# Fitting a nanobody to a CENP-V/GFA domain

A surface that mixes charged and polar groups with scattered hydrophobic side chains poses a double problem: a binder must cover the nonpolar patches while replacing the hydrogen bonds that polar groups make with water. Here that surface belongs to a CENP-V/GFA domain-containing protein from Agaricomycetes, and the binder is a nanobody. All structures and binding effects described here are predicted by computation, not measured.

Target sequence: MSCTSTSEIYRGGCYCGRISYAVTGKPILSAYCHCTQCQSIKAAVFSHTIHFPGSSFSWTHNAAMDVYHRKPGQDRYRCANCGTVVACYNTESNEWSVYGGQIERDEAGKIKHWELLKPTAHIFYDTRMLDVLDDLGKWDGYENSSNRIS

Starting nanobody: ELQLVESGGGLVQAGGSLTVSCAASGRTSSISFMGWSRQAPGKERELVAGIFYGRYLNYADSVKGRFTISRDNAKNTLYLQMNSLKPEDTAMYYCAARAFVKSPGGLPDFSMYWGQGTQVTVSG

Backbone model:
Amino acid sequence: MSCTSTSEIYRGGCYCGRISYAVTGKPILSAYCHCTQCQSIKAAVFSHTIHFPGSSFSWTHNAAMDVYHRKPGQDRYRCANCGTVVACYNTESNEWSVYGGQIERDEAGKIKHWELLKPTAHIFYDTRMLDVLDDLGKWDGYENSSNRIS
Amino acid sequence: ELQLVESGGGLVQAGGSLTVSCAASGRTSSISFMGWSRQAPGKERELVAGIFYGRYLNYADSVKGRFTISRDNAKNTLYLQMNSLKPEDTAMYYCAARAFVKSPGGLPDFSMYWGQGTQVTVSG
Repeated sequence: MSCTSTSEIYRGGCYCGRISYAVTGKPILSAYCHCTQCQSIKAAVFSHTIHFPGSSFSWTHNAAMDVYHRKPGQDRYRCANCGTVVACYNTESNEWSVYGGQIERDEAGKIKHWELLKPTAHIFYDTRMLDVLDDLGKWDGYENSSNRIS
Repeated sequence: ELQLVESGGGLVQAGGSLTVSCAASGRTSSISFMGWSRQAPGKERELVAGIFYGRYLNYADSVKGRFTISRDNAKNTLYLQMNSLKPEDTAMYYCAARAFVKSPGGLPDFSMYWGQGTQVTVSG
């Protein structure tokens, strides 16, 4: 039997702390998403989205939760107290999305485990609100599953 | 419109093997997920295997080690090789894909698209 402590645990939650979760293992996607849904739902220029398989995710505190059912099979979770959007679950692919800015920070205010969670690409870049001059690939959809723009 | 057509189902003896296929056509750009779900009579639909973001594979515990999912990107075809088949694998097998499709007004369509299904029956 392999060691039970081989994966990092990443903790996150809403602004007020009433909703929190833990995710483990390697992300299946970590990207800066420029799609118009992310921009609108999160009131953001772009969003750091991090995806995990369903077996990797568990709620640690969830008493004050609202769920928005945008489409069949897509559940978006937010805190009923502070309004923070914290996660999205796709029931058809058994996939959780969490957001990098909500991951637990160290005493210097840095996201814990950044080297393991940092994005590898910009996705849905066609609808960007600004050009981003970093070395990450820019894709018109998902990384390695769409056309590369730059 | 993205369309998915399954084939390759049939009757097979317990312990046997079968490959089912799913041909994707139409708007196939930006497929972020392709997978196989199955539904036996009277049971809920169950995700069996999936390919996420072109490279991450995941399998239901009930099929690990027996089933292999793969995709031929040149043909836009998804395969499920099923080995060591058991009677409890009997089900309608549905191909699923999630695609980003540009819509009028610039909003992405992230909907899951489904095929019609192909029947796999394992006797014995």

Numbering runs sequentially along each chain and follows no antibody scheme. Each step mutates the parent, the best nanobody so far, and is judged against it.

## 1. Met112 to Phe

Met112, in the binder's CDR3 loop, lies against target Glu92. Changing it to Phe leaves predicted affinity about the same. The ring also reaches target Ser93, but binder Pro108 loses its packing against target Gln37, perhaps offsetting the gain. The parent stays.

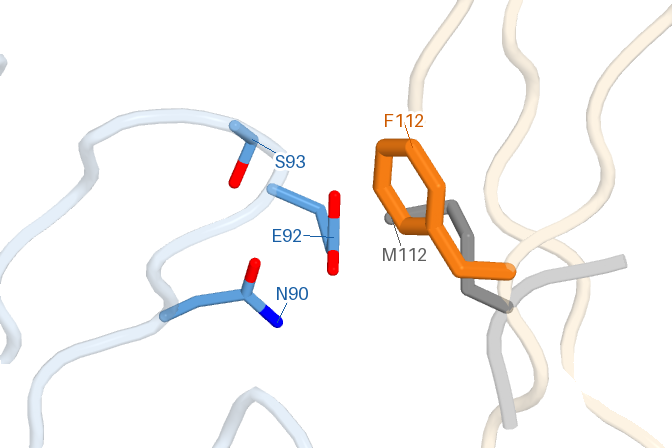
Met112 to Phe near target Asn90, Glu92 and Ser93, with the old side chain gray, the new one orange and target residues blue. The close-ups each come from a single predicted structure, whose polar contacts are dashed; a bond that most other predictions lack is treated as absent in the text.

## 2. Pro108 to Tyr

Pro108 in CDR3 touches target Cys35 and Gln37, and its backbone hydrogen-bonds to the latter. Tyr is predicted to boost binding and is carried forward. It contacts target Cys35, Phe124 and Thr127 and hydrogen-bonds to Asp126, while the backbone bond moves to Thr36. The wider coverage probably outweighs a lost bond between binder Ile31 and target Ser145.

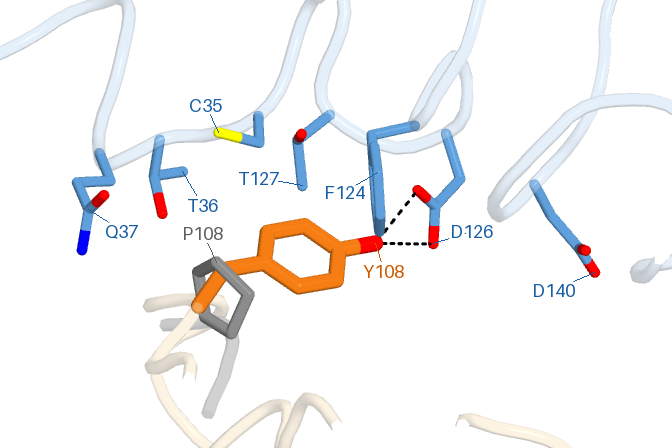
Pro108 to Tyr among target Cys35, Thr36, Gln37, Phe124, Asp126 and Thr127.

## 3. Phe52 to Tyr

Phe52 in CDR2 rests on target Ile28, Ser93 and Glu95. The predicted effect of Tyr is positive, and this design becomes the parent. The ring keeps those neighbours and adds a hydrogen bond to the Ser93 backbone, suggesting that the hydroxyl finds a partner at no cost in packing.

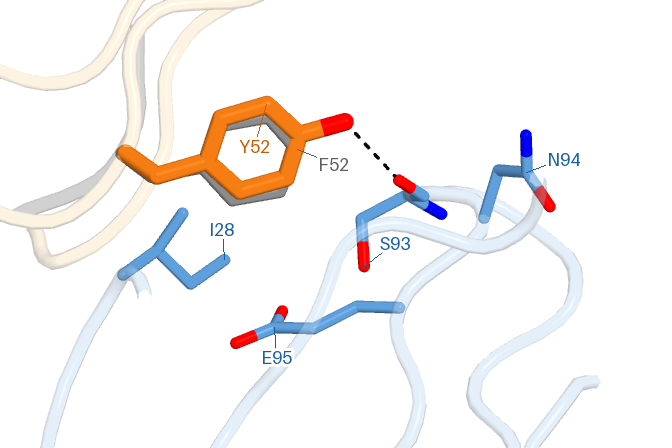
Phe52 to Tyr beside target Ile28, Ser93, Asn94 and Glu95.

## 4. Ser32 to Phe and Tyr108 to Phe

Ser32 in CDR1 touches target Tyr142, while Tyr108 meets target Cys35, Thr36, Phe124, Asp126 and Thr127. With Phe at both positions, predicted affinity is essentially unchanged, and neither mutation is kept. Phe32 still meets only Tyr142. Phe108 gives up Asp126 and Thr127, while binder Phe100 gains target Gly141 and Ser146. Gains and losses may cancel.

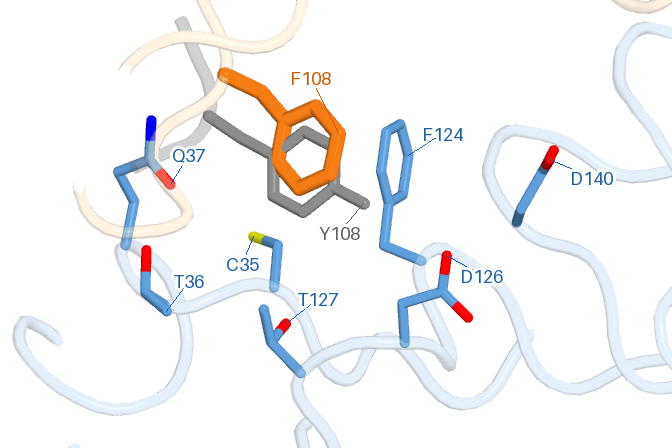
Tyr108 to Phe near target Cys35, Gln37, Phe124, Asp126 and Thr127.

## 5. Leu57 to Pro and Asn58 to Tyr

In CDR2, Leu57 has no lasting target contact and Asn58 only grazes target Pro53. The predicted effect of the pair is neutral, so the parent stands. Pro57 stays out of contact. Tyr58 and Tyr52 gain hydrogen bonds to target Asn94, possibly balanced by the bond that binder Arg98 loses to target Ser93.

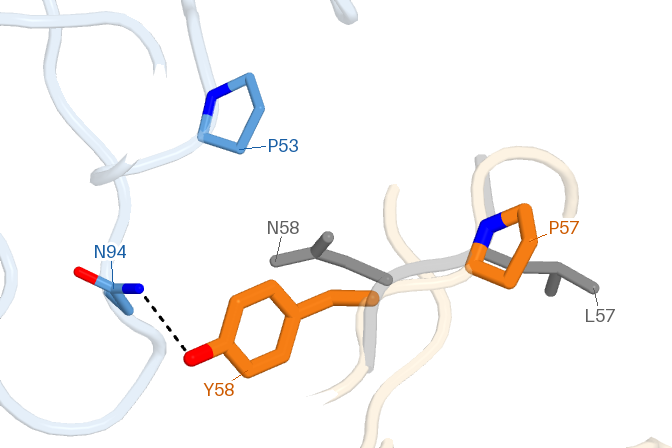
Leu57 to Pro and Asn58 to Tyr, with target Pro53 and Asn94.

## 6. Met112 to Phe

Met112, still against target Glu92, is now mutated in a parent carrying Tyr52 and Tyr108. Predicted affinity again holds level, and Met remains. Phe spreads across target Asn90, Glu92 and Ser93, so extra contact here seems to be worth little.

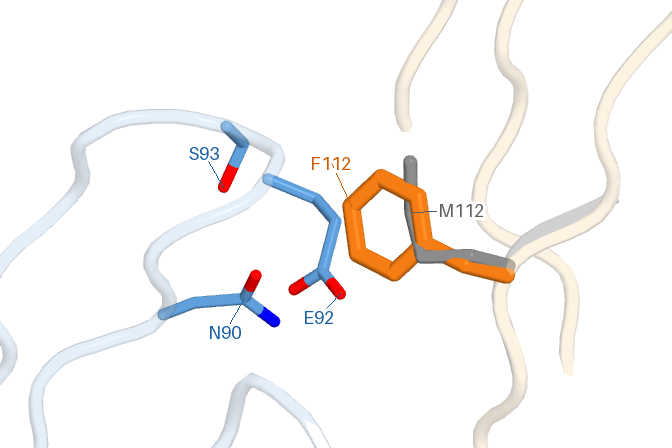
Met112 to Phe beside target Asn90, Glu92 and Ser93.

## 7. Tyr52 to Ala

Binder Tyr52 covers target Ile28, Ser93 and Glu95 and bonds to the Ser93 backbone. Trimming it to Ala is predicted to diminish binding, so Tyr stays. Ala retains only a faint contact with Glu95. Together with step 3, this suggests that the ring provides packing and positions a useful hydroxyl.

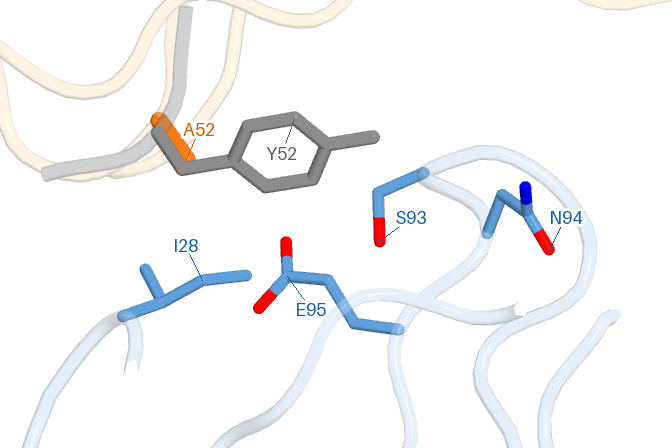
Tyr52 to Ala near target Ile28, Ser93, Asn94 and Glu95.

## 8. Phe33 to Gly and Phe100 to Tyr

Phe33 in CDR1 leans on target Ser93, and Phe100 in CDR3 on target Phe124 and Tyr142. Predicted affinity decreases with the double mutation, which is dropped. Gly33 makes no stable contact, and Tyr100 keeps only Phe124. Binder Tyr52 also loses its hold on target Ile28 and Glu95, although CDR2 forms new hydrogen bonds. Removing the Phe33 ring may unsettle that loop, but neither mutation can be blamed alone.

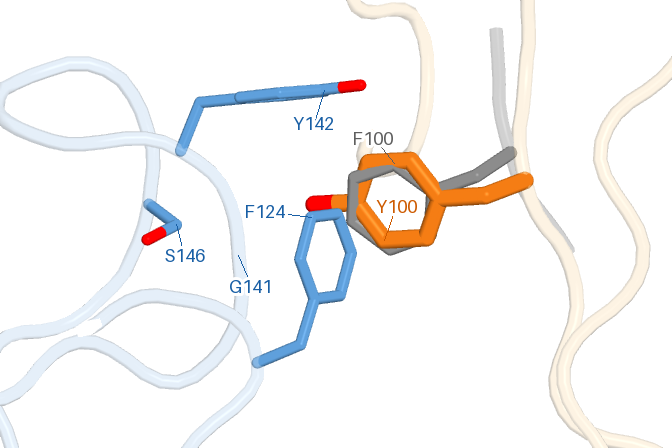
Phe100 to Tyr among target Phe124, Gly141, Tyr142 and Ser146.

## 9. Leu107 to Tyr

Leu107 in CDR3 just brushes target Thr36. Tyr makes no clear difference to predicted binding, and the parent is retained. It hydrogen-bonds to target Arg70, an interaction that may do little more than replace bonds to water.

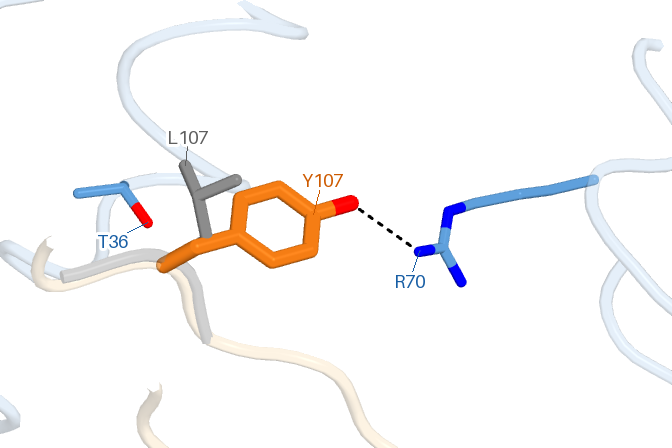
Leu107 to Tyr, with target Thr36 and Arg70.

## 10. Tyr53 to Asp

Tyr53 in CDR2 nestles among target Ile28, Leu29, Glu95 and Tyr142 and hydrogen-bonds to His51 and Glu95. The predicted effect of Asp is strongly negative, and it is rejected. Asp only skims target Tyr142, Glu143 and Ser145. It is probably too short to fill the space, and its charge would be unwelcome near Glu95.

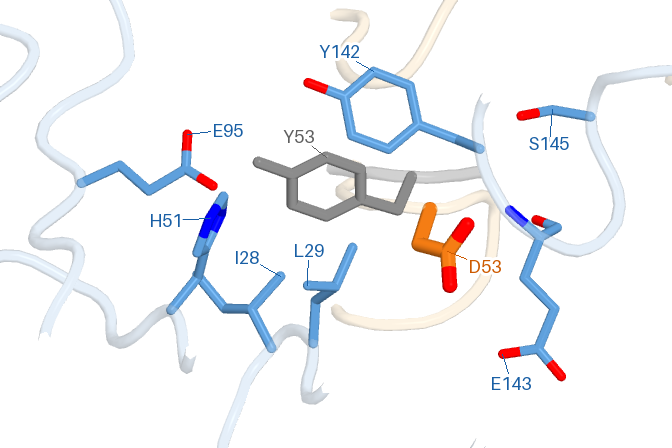
Tyr53 to Asp among target Ile28, Leu29, His51, Glu95 and Tyr142.

## 11. Phe110 to Leu

Phe110 in CDR3 contacts target Cys35, Gln37, Phe124 and Tyr142, with a backbone hydrogen bond to Lys71. With Leu, predicted affinity decreases, so Phe is kept. Only the backbone bond survives. Leu is hydrophobic too, but its shorter, branched side chain apparently cannot reach these partners.

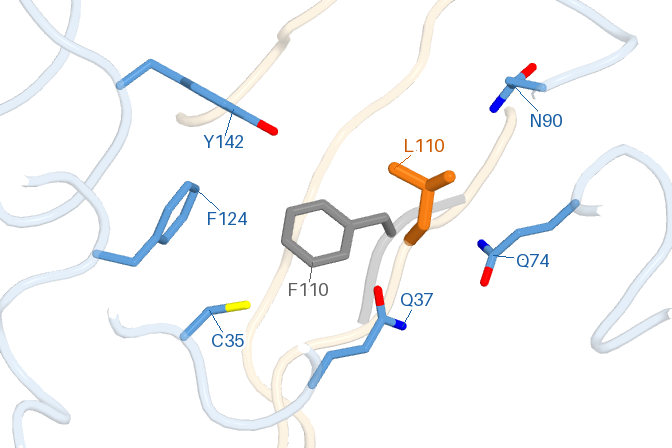
Phe110 to Leu near target Cys35, Gln37, Phe124 and Tyr142.

## 12. Ser32 to Asp and Leu107 to Tyr

Binder Ser32 sits against target Tyr142, and Leu107 lightly meets target Thr36. Together the mutations are predicted to boost binding, and both enter the parent. Asp32 keeps the Tyr142 contact, while Tyr107 bonds to target Arg70 and lies against Gln37. Because Tyr107 alone is neutral in step 9, Asp32 seems to contribute, by itself or in combination. Its own contacts do not explain how.

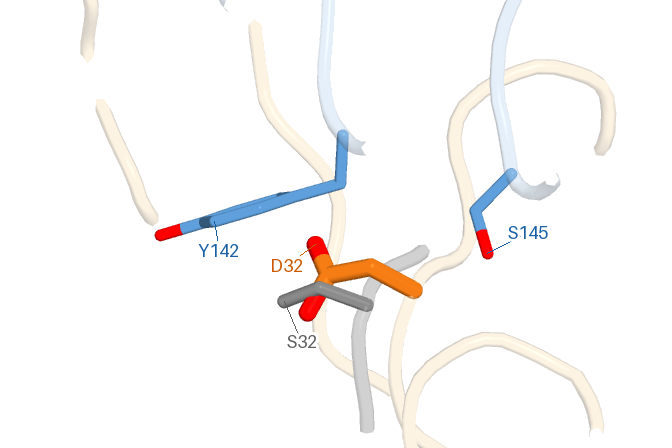
Ser32 to Asp beside target Tyr142 and Ser145.

## 13. Asp32 to Ser and Met112 to Arg

Binder Asp32 touches target Tyr142, and Met112 touches target Glu92. The predicted effect of mutating both is negative, and the parent stands. Ser32 keeps its contact. Arg112 reaches target Pro72 and forms a salt bridge with Glu92, while binder Arg98 leaves target Ser93 and Glu95 for Asn90 and Glu92. The cost may come from that rearrangement, from losing Asp32, or from both.

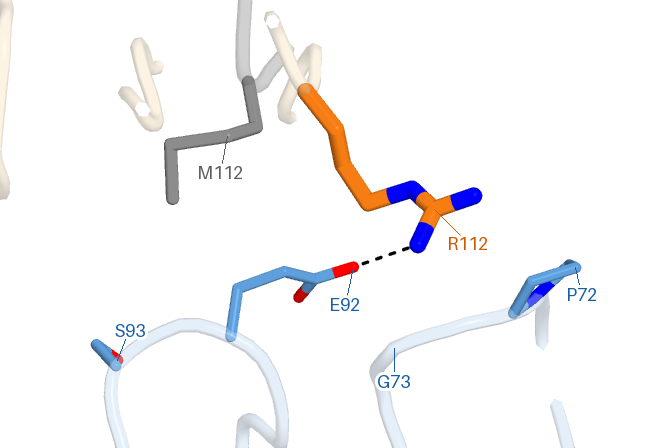
Met112 to Arg near target Pro72, Gly73, Glu92 and Ser93.

## 14. Phe33 to Thr

Binder Phe33 touches the target only at Ser93. On mutation to Thr, predicted affinity decreases sharply, so Phe stays. Thr has no persistent target contact, and binder Leu47 and Arg98 also lose Ser93. The ring probably organizes its neighbours, which would fit the disturbance accompanying Gly in step 8.

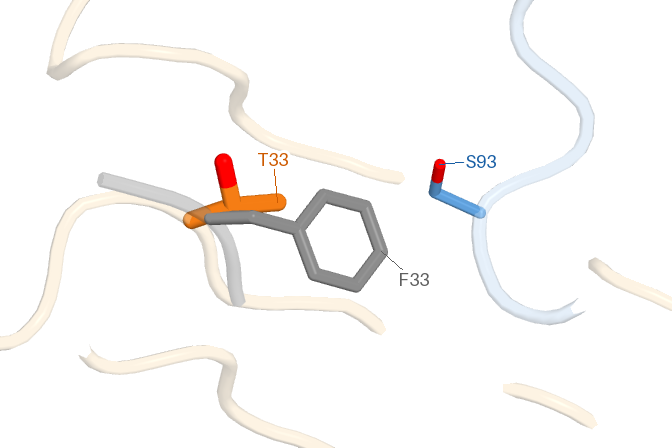
Phe33 to Thr beside target Ser93.

## 15. Phe110 to Met

In the current parent, Phe110 lies against target Phe124 and Tyr142, and its backbone bonds to Lys71. Met leaves predicted affinity about where it is and is not adopted. It preserves all these contacts. Set beside Leu, this suggests that reach and shape matter more here than aromaticity.

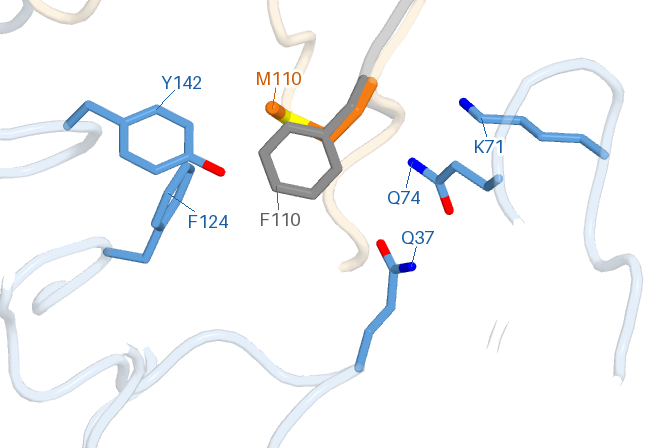
Phe110 to Met near target Lys71, Phe124 and Tyr142.

## What this target wants from a binder

The best design comes from step 12. It carries Ser32 to Asp, Phe52 to Tyr, Leu107 to Tyr and Pro108 to Tyr, and its predicted affinity increases greatly over the start.

Final nanobody: ELQLVESGGGLVQAGGSLTVSCAASGRTSSIDFMGWSRQAPGKERELVAGIYYGRYLNYADSVKGRFTISRDNAKNTLYLQMNSLKPEDTAMYYCAARAFVKSPGGYYDFSMYWGQGTQVTVSG

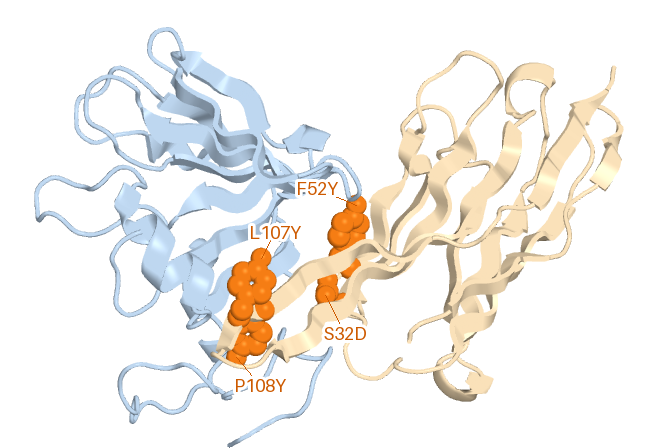
The final complex, with the target pale blue, the binder pale orange and side chains that differ from the start as orange spheres.

The predictions favor aromatic side chains around target Ile28, Ser93 and Glu95: Phe at binder position 33, and Tyr at 52 and 53, where packing combines with hydrogen bonding. In CDR3 they favor Tyr108 against target Cys35, Phe124 and Thr127, and Phe or Met at 110 to reach target Phe124 and Tyr142. Binder Asp32 and Tyr107 are favored as a pair. The modelled interface also retains salt bridges from binder Arg98, Lys102 and Asp109 to target Glu95, Asp126 and Lys71, respectively, though no step tests them directly.

The predictions disfavor small replacements at binder positions 33 and 52, Asp at 53, Leu at 110, and Arg112 combined with a return to Ser32. Added contacts around positions 58 and 112 bring no clear predicted gain, so the priority is to preserve the rings that fit and give their polar groups partners.